The target is gp17, a tail completion protein from an unclassified Duganella, and the sequence used here may be just one domain of it. The site is a face of its β-sheet, together with adjoining loops. The structures and binding changes described here all come from computational prediction, not from experiment.

Target sequence: MTMETLIFDTLRGLVADRVYPGVAPDGVGDAPYITWSIGGGQPVNFVDGSQPSKGNGRLQINVWSKTVMQTALLAQQAETALRGRVELSTTVLTQRFTRVDEVTKRHGTYQFFSCWADIPA

Starting design, a 69-residue minibinder: SKYYDGAPMTLEMPKDATEEEKVAEAKELVDFVEEGLDVKFERVEVEIYSDGKLVTVIVFEGDEVKVTN

The two are predicted to dock like this:
Amino acid sequence: MTMETLIFDTLRGLVADRVYPGVAPDGVGDAPYITWSIGGGQPVNFVDGSQPSKGNGRLQINVWSKTVMQTALLAQQAETALRGRVELSTTVLTQRFTRVDEVTKRHGTYQFFSCWADIPA
Amino acid sequence: SKYYDGAPMTLEMPKDATEEEKVAEAKELVDFVEEGLDVKFERVEVEIYSDGKLVTVIVFEGDEVKVTN
């Protein structure tokens, strides 16, 4: 499975499938949701020049909801779920950061992870 | 931002990584986090682990980089 598919499958149950790459679509309403983005990652180079079977990616996970307490709970559940998904070999790069979106009045968390996934053939 | 000096960040790196490689990867991580948060940390610490053990601490503060092994 790709990293993107693993992220969705791992997190979907927390937010009734409201897991979106980048930005949430219009019309989400007041329901909690998760956005993610992948950037960078440590390159893997073998001395013989062969292709690695796994790729590293750095993952940003954002959790949004209408309350501070729900957002904090969901953010912890997201970290736990990512750590428990053995295919991803997740390590945590940062602690959680918090934010309030002044337009939507949602409470958000940001957290960053290192993940690994199979490189498609 | 929650903390002006930034929270410690962590990296896993190969045991044979050079100091230059460690600084480059730490800087890329900091840049990724700062871009994602839309923030500029005044001071940030990156802890580098190899084989589960802390081997290097890199501190970025202003334009300065301090490496401790």

The binder's second strand runs alongside target residues Val92 to Thr94, while its helix lies across target Arg58 and an aromatic patch formed by Phe97, Tyr110 and Phe112. Each variant is compared with the parent sequence, the highest-ranked design up to that point.

## Variant 1: position 10

Binder Thr10 to Ala changes a strand residue that hydrogen-bonds to the backbone of target Val92 and pairs, backbone to backbone, with Leu93. The mutation is predicted to destabilize the complex greatly, and the variant cannot be placed reliably. Alanine lacks a hydroxyl and favors strands less, either of which might matter, but the contacts do not settle the cause.

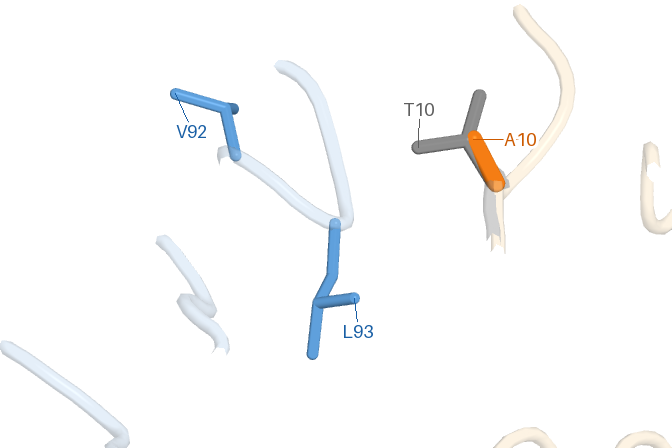
Thr10 to Ala near target Val92 and Leu93, overlaid on the parent's pose, with the old side chain gray, the new one orange and target residues blue. Here and below, any dashes link polar atoms that lie close in one sampled model; some don't hold up in repeat predictions, and the text doesn't count them.

## Variant 2: position 10 again

Thr10 to Ser alters the same binder residue beside target Val92 and Leu93. Predicted stability is essentially unchanged, and the parent stays. Serine keeps the Leu93 pairing but loses the Val92 bond, so that bond seems dispensable, and its loss alone cannot explain the alanine result.

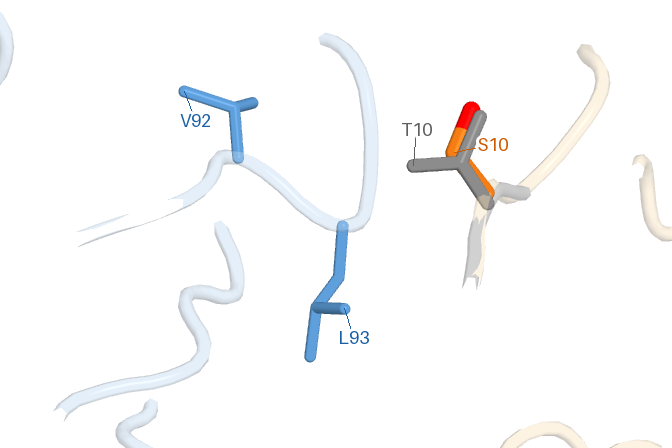
Thr10 to Ser beside target Val92 and Leu93.

## Variant 3: positions 25, 28 and 37

The binder helix takes Glu25 to Gly, Glu28 to Asp and Leu37 to Ser. Glu25 forms a salt bridge with target Arg58, which Glu28 only grazes. Leu37 rests against target Phe97, Tyr110 and Phe112, and its backbone hydrogen-bonds to Arg99.

The combination is predicted to destabilize the complex severely, leaving its arrangement uncertain. Lost hydrophobic contact, a lost salt bridge and a helix loosened by glycine could all contribute.

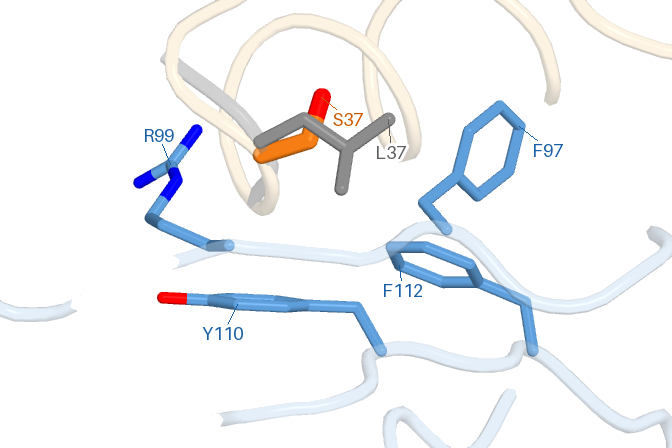
Leu37 to Ser, overlaid on the parent's pose, with target Phe97, Arg99, Tyr110 and Phe112.

## Variant 4: positions 8, 10 and 36

Here the binder carries Pro8 to Asn, Thr10 to Ser and Gly36 to Arg. Pro8 has no steady contact, Thr10 bonds to target Val92 and Leu93, and Gly36, in the helix, only brushes target Gln60, Tyr110 and Phe112. Together they are predicted to stabilize the complex, and this becomes the parent sequence.

Binder Asn8 now hydrogen-bonds with target Gln95, including a backbone pairing, and Ser10 holds on to Leu93. Binder Arg36 lies against target Phe112 and hydrogen-bonds to Ser37 and Gln60. Elsewhere, binder Ala7 meets target Phe97, Glu28 takes over the Arg58 salt bridge from Glu25, and Glu12 loses its backbone bond to target Gln42.

Replacing proline frees a backbone NH for strand pairing, and arginine reaches surface that glycine cannot. Either could explain the gain, since serine alone was neutral.

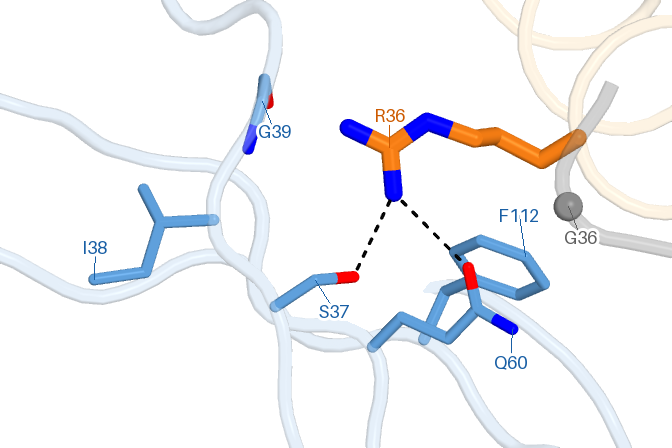
Gly36 to Arg with target Ser37, Gly39, Gln60 and Phe112.

## Variant 5: position 28

Binder Glu28 to Asp shortens the side chain now paired with target Arg58. This mutation is predicted to stabilize the complex and is carried into the parent sequence. The salt bridge persists, so no new contact explains the gain; perhaps the shorter acid gives up less freedom on binding. The result also points toward the other two mutations in variant 3, although the parent differed there.

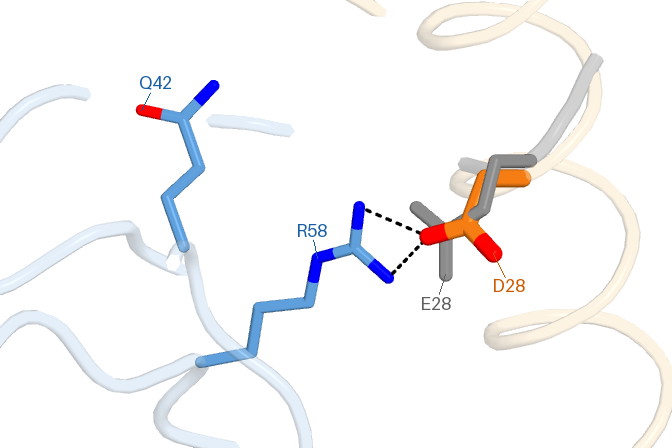
Glu28 to Asp with target Gln42 and Arg58.

## Variant 6: positions 2, 15 and 40

Lys2 to Arg, Lys15 to Pro and Lys40 to Arg replace binder lysines, in two strands and a loop, that have no steady target contact. The prediction shows no appreciable change, so none is kept. Arg2 just reaches target Thr98 and Arg99, while the others stay out of the interface.

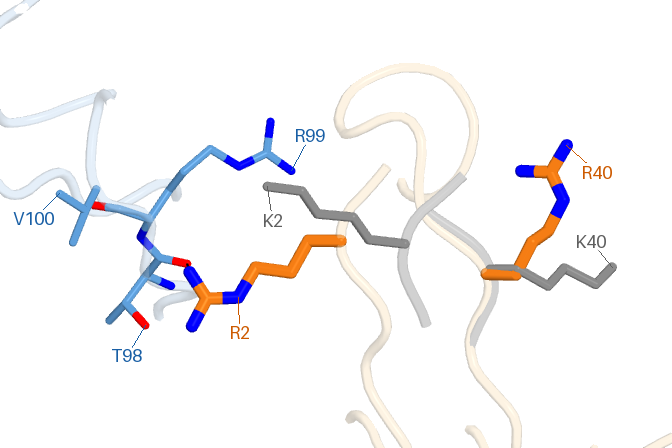
Lys2 to Arg and Lys40 to Arg, with target Thr98, Arg99 and Val100.

## Variant 7: position 2

Lys2 to Arg now comes alone, at a binder position with no steady contact. It is predicted neither to stabilize nor to destabilize the complex. Arg2 lies against target Arg99, where like charges may offset any benefit from the added contact.

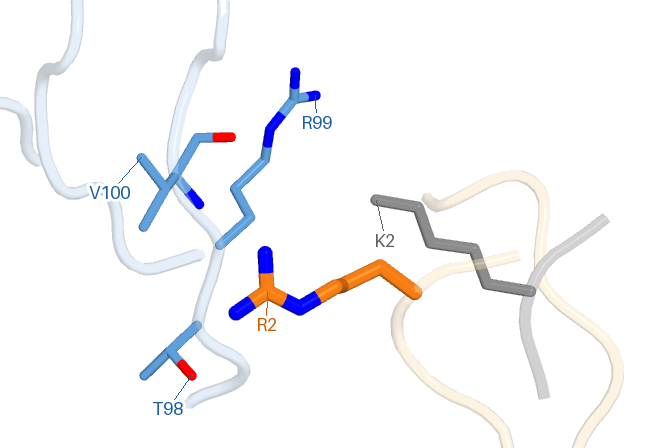
Lys2 to Arg near target Thr98, Arg99 and Val100, with the old binder overlaid on the new pose.

## Variant 8: position 7

Ala7 to Met enlarges a binder strand residue that touches target Phe97. The modelled complex is about as stable as before, and alanine stays. Methionine contacts target Gln95 as well as Phe97, and binder Tyr4 and Val39 meet Phe97 while Val33 leaves it. Packing around that ring seems to be redistributed without net gain.

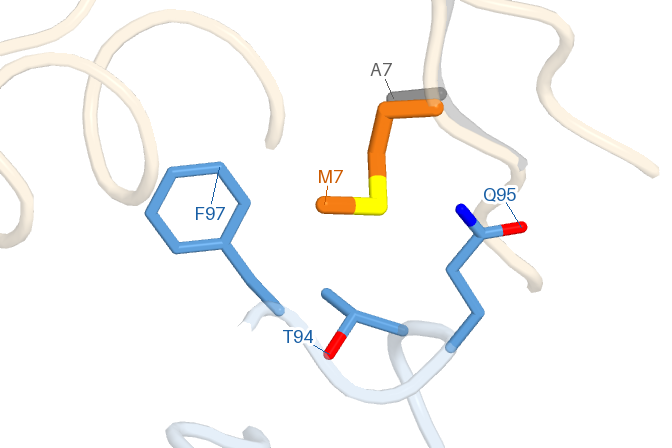
Ala7 to Met with target Thr94, Gln95 and Phe97.

## Variant 9: position 12

Binder Glu12 to Asp shortens a strand residue that no longer has a steady partner. Again, predicted stability holds level. Asp12 grazes target Thr91 and binder Tyr4 gains a hydrogen bond to the backbone of target Thr98, but these peripheral contacts apparently add little.

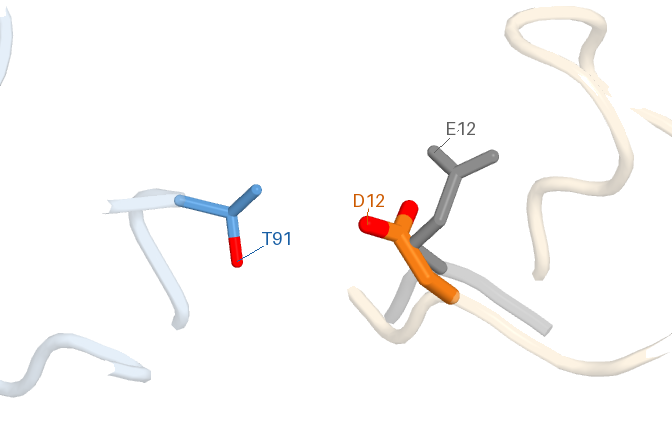
Glu12 to Asp beside target Thr91.

## Variant 10: positions 2, 12 and 47

Lys2 to Arg and Glu12 to Asp are joined by Glu47 to Lys, all at binder strand positions lacking steady contacts. The set leaves the predicted complex much as stable as the parent's and is not adopted. The Asp12 and Tyr4 contacts recur, Arg2 brings its positive charge against target Arg99, and Lys47 finds no partner.

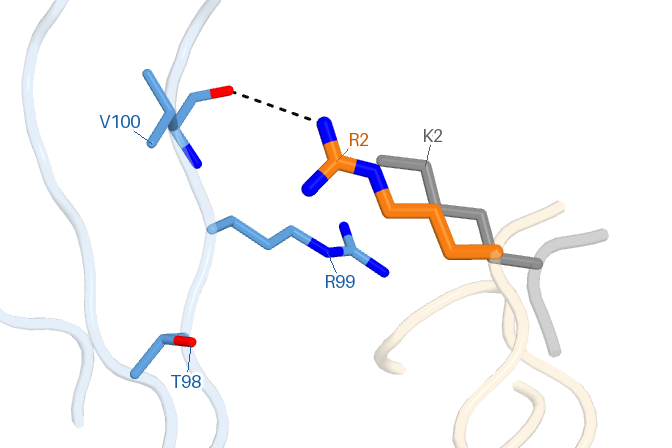
Lys2 to Arg with target Thr98, Arg99 and Val100.

## Variant 11: positions 7, 28 and 32

The binder mutations are Ala7 to Arg, Asp28 to Glu and Phe32 to Ile. Ala7 touches target Phe97, Asp28 pairs with Arg58, and Phe32, in the helix, covers Gly39, Arg58 and Phe112. The variant is predicted to destabilize the complex sharply and has no dependable binding geometry.

Returning to glutamate undoes an earlier gain but probably cannot explain so large a drop. Isoleucine may fail to cover the flat surface over target Gly39, or arginine may sit poorly beside Phe97.

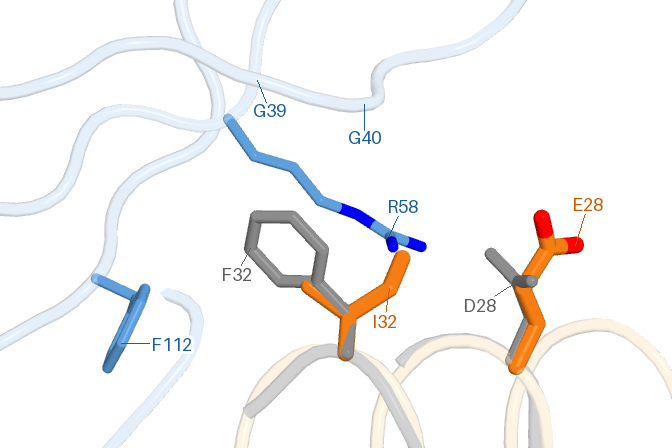
Phe32 to Ile and Asp28 to Glu, overlaid on the parent's pose, with target Gly39, Arg58 and Phe112.

## Variant 12: position 29

Binder Leu29 to Pro replaces a helix residue nestled against target Arg58 and Leu93. A large destabilization is predicted, with no trustworthy placement. Proline probably both disrupts the helix and removes hydrophobic contact, so this says little about gentler substitutions.

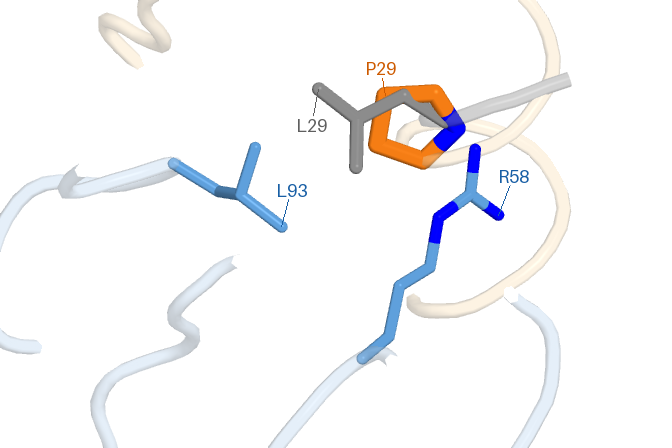
Leu29 to Pro, overlaid on the parent's pose, with target Arg58 and Leu93.

## Variant 13: positions 4, 33 and 37

This binder combines Tyr4 to Trp, Val33 to Tyr and Leu37 to Gln. Tyr4 skims target Thr98 and Arg99, Val33 contacts Phe97 and Phe112, and Leu37 sits on the aromatic patch with its backbone bonded to Arg99. These mutations are predicted to destabilize the complex greatly, and its structure is unresolved.

The larger rings may crowd the interface, and glutamine puts a polar group on a greasy surface. Both polar replacements of binder Leu37 accompany large losses, though neither is tested alone.

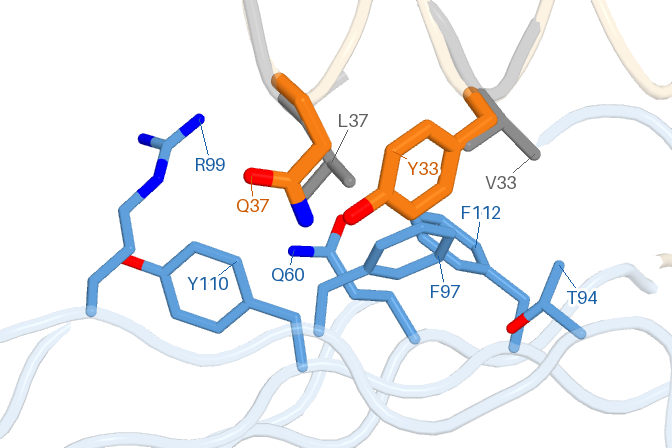
Leu37 to Gln and Val33 to Tyr, overlaid on the parent's pose, with target Phe97, Tyr110 and Phe112.

## Variant 14: position 19

Binder Glu19 to Thr changes a helix residue with no steady target contact. The predicted effect is negligible, and the parent stays. Threonine makes no contact either, as fits a position away from the interface.

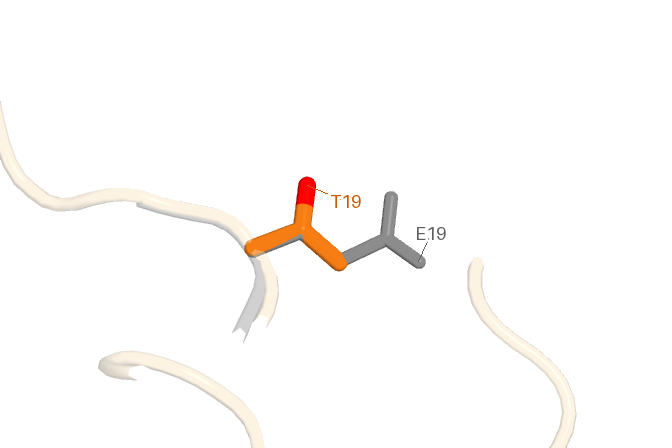
Glu19 to Thr, with no target residue close enough to be drawn.

## Variant 15: positions 7, 32 and 36

Ala7 to Ser, Phe32 to Gln and Arg36 to Gln come together in the binder. Ala7 touches target Phe97, Phe32 covers Gly39, Arg58 and Phe112, and Arg36 lies on Phe112 while bonding to Ser37. The trio is predicted to destabilize the complex heavily, and no convincing arrangement emerges. Losing the Phe32 ring is a plausible cause, shared with variant 11, but position 7 changes in both, and shortening Arg36 could also contribute.

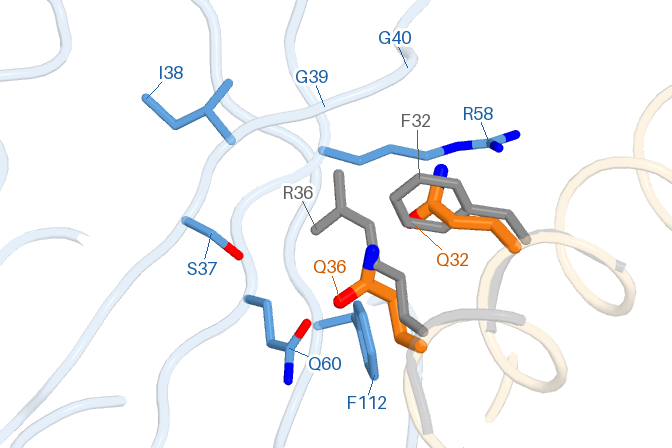
Phe32 to Gln and Arg36 to Gln, overlaid on the parent's pose, with target Ser37, Gly39, Arg58 and Phe112.

## Variant 16: position 28 again

Binder Asp28 to Lys reverses the charge that pairs with target Arg58. On its own, it is predicted to destabilize the complex severely, leaving the binder's position in doubt. Most likely, repulsion replaces the salt bridge.

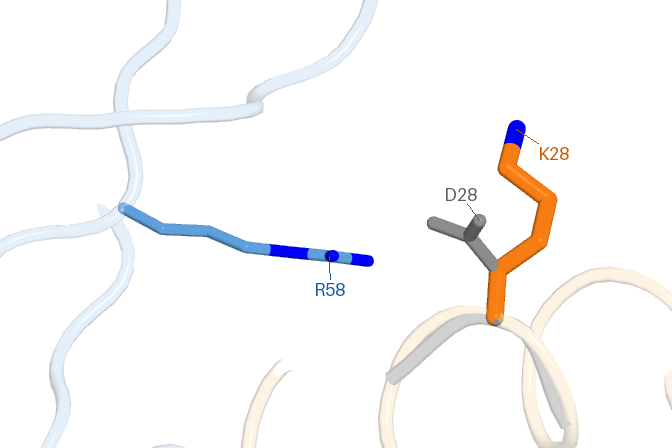
Asp28 to Lys, overlaid on the parent's pose, with target Arg58.

## What the target asks of a binder

The best design is variant 5, which carries Pro8 to Asn, Thr10 to Ser, Glu28 to Asp and Gly36 to Arg. It is predicted to form a much more stable complex than the starting design, with a confidently modelled interface.

Final sequence: SKYYDGANMSLEMPKDATEEEKVAEAKDLVDFVEERLDVKFERVEVEIYSDGKLVTVIVFEGDEVKVTN

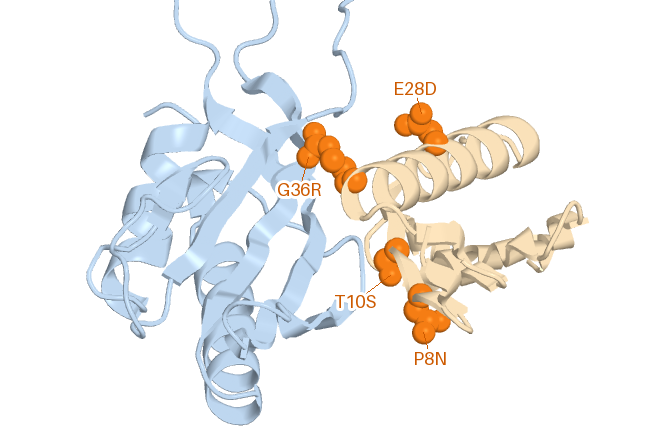
The final complex, with the target pale blue, the binder pale orange and side chains that differ from the start as orange spheres.

The predictions favor a binder strand that pairs with target Leu93 and Gln95, with Asn8 offering a free backbone NH, Met9 against target Thr94, and serine or threonine at position 10. On the helix, they favor an acid at position 28 facing target Arg58, with aspartate ahead of glutamate.

They also favor keeping binder Leu29 against target Arg58 and Leu93, Phe32 over Gly39 and Phe112, and the nonpolar Val33, Leu37 and Phe41 on the aromatic patch, with Arg36 reaching target Ser37. Support for positions 8, 32, 33, 36 and 37 comes from combined mutations, and for 9 and 41 from contacts alone.

The changes to avoid are alanine at binder position 10, a positive charge at 28, proline at 29 and, less certainly, smaller or polar replacements for Phe32 and Leu37. The substitutions tried at peripheral positions 2, 12, 15, 19, 40 and 47 make little predicted difference.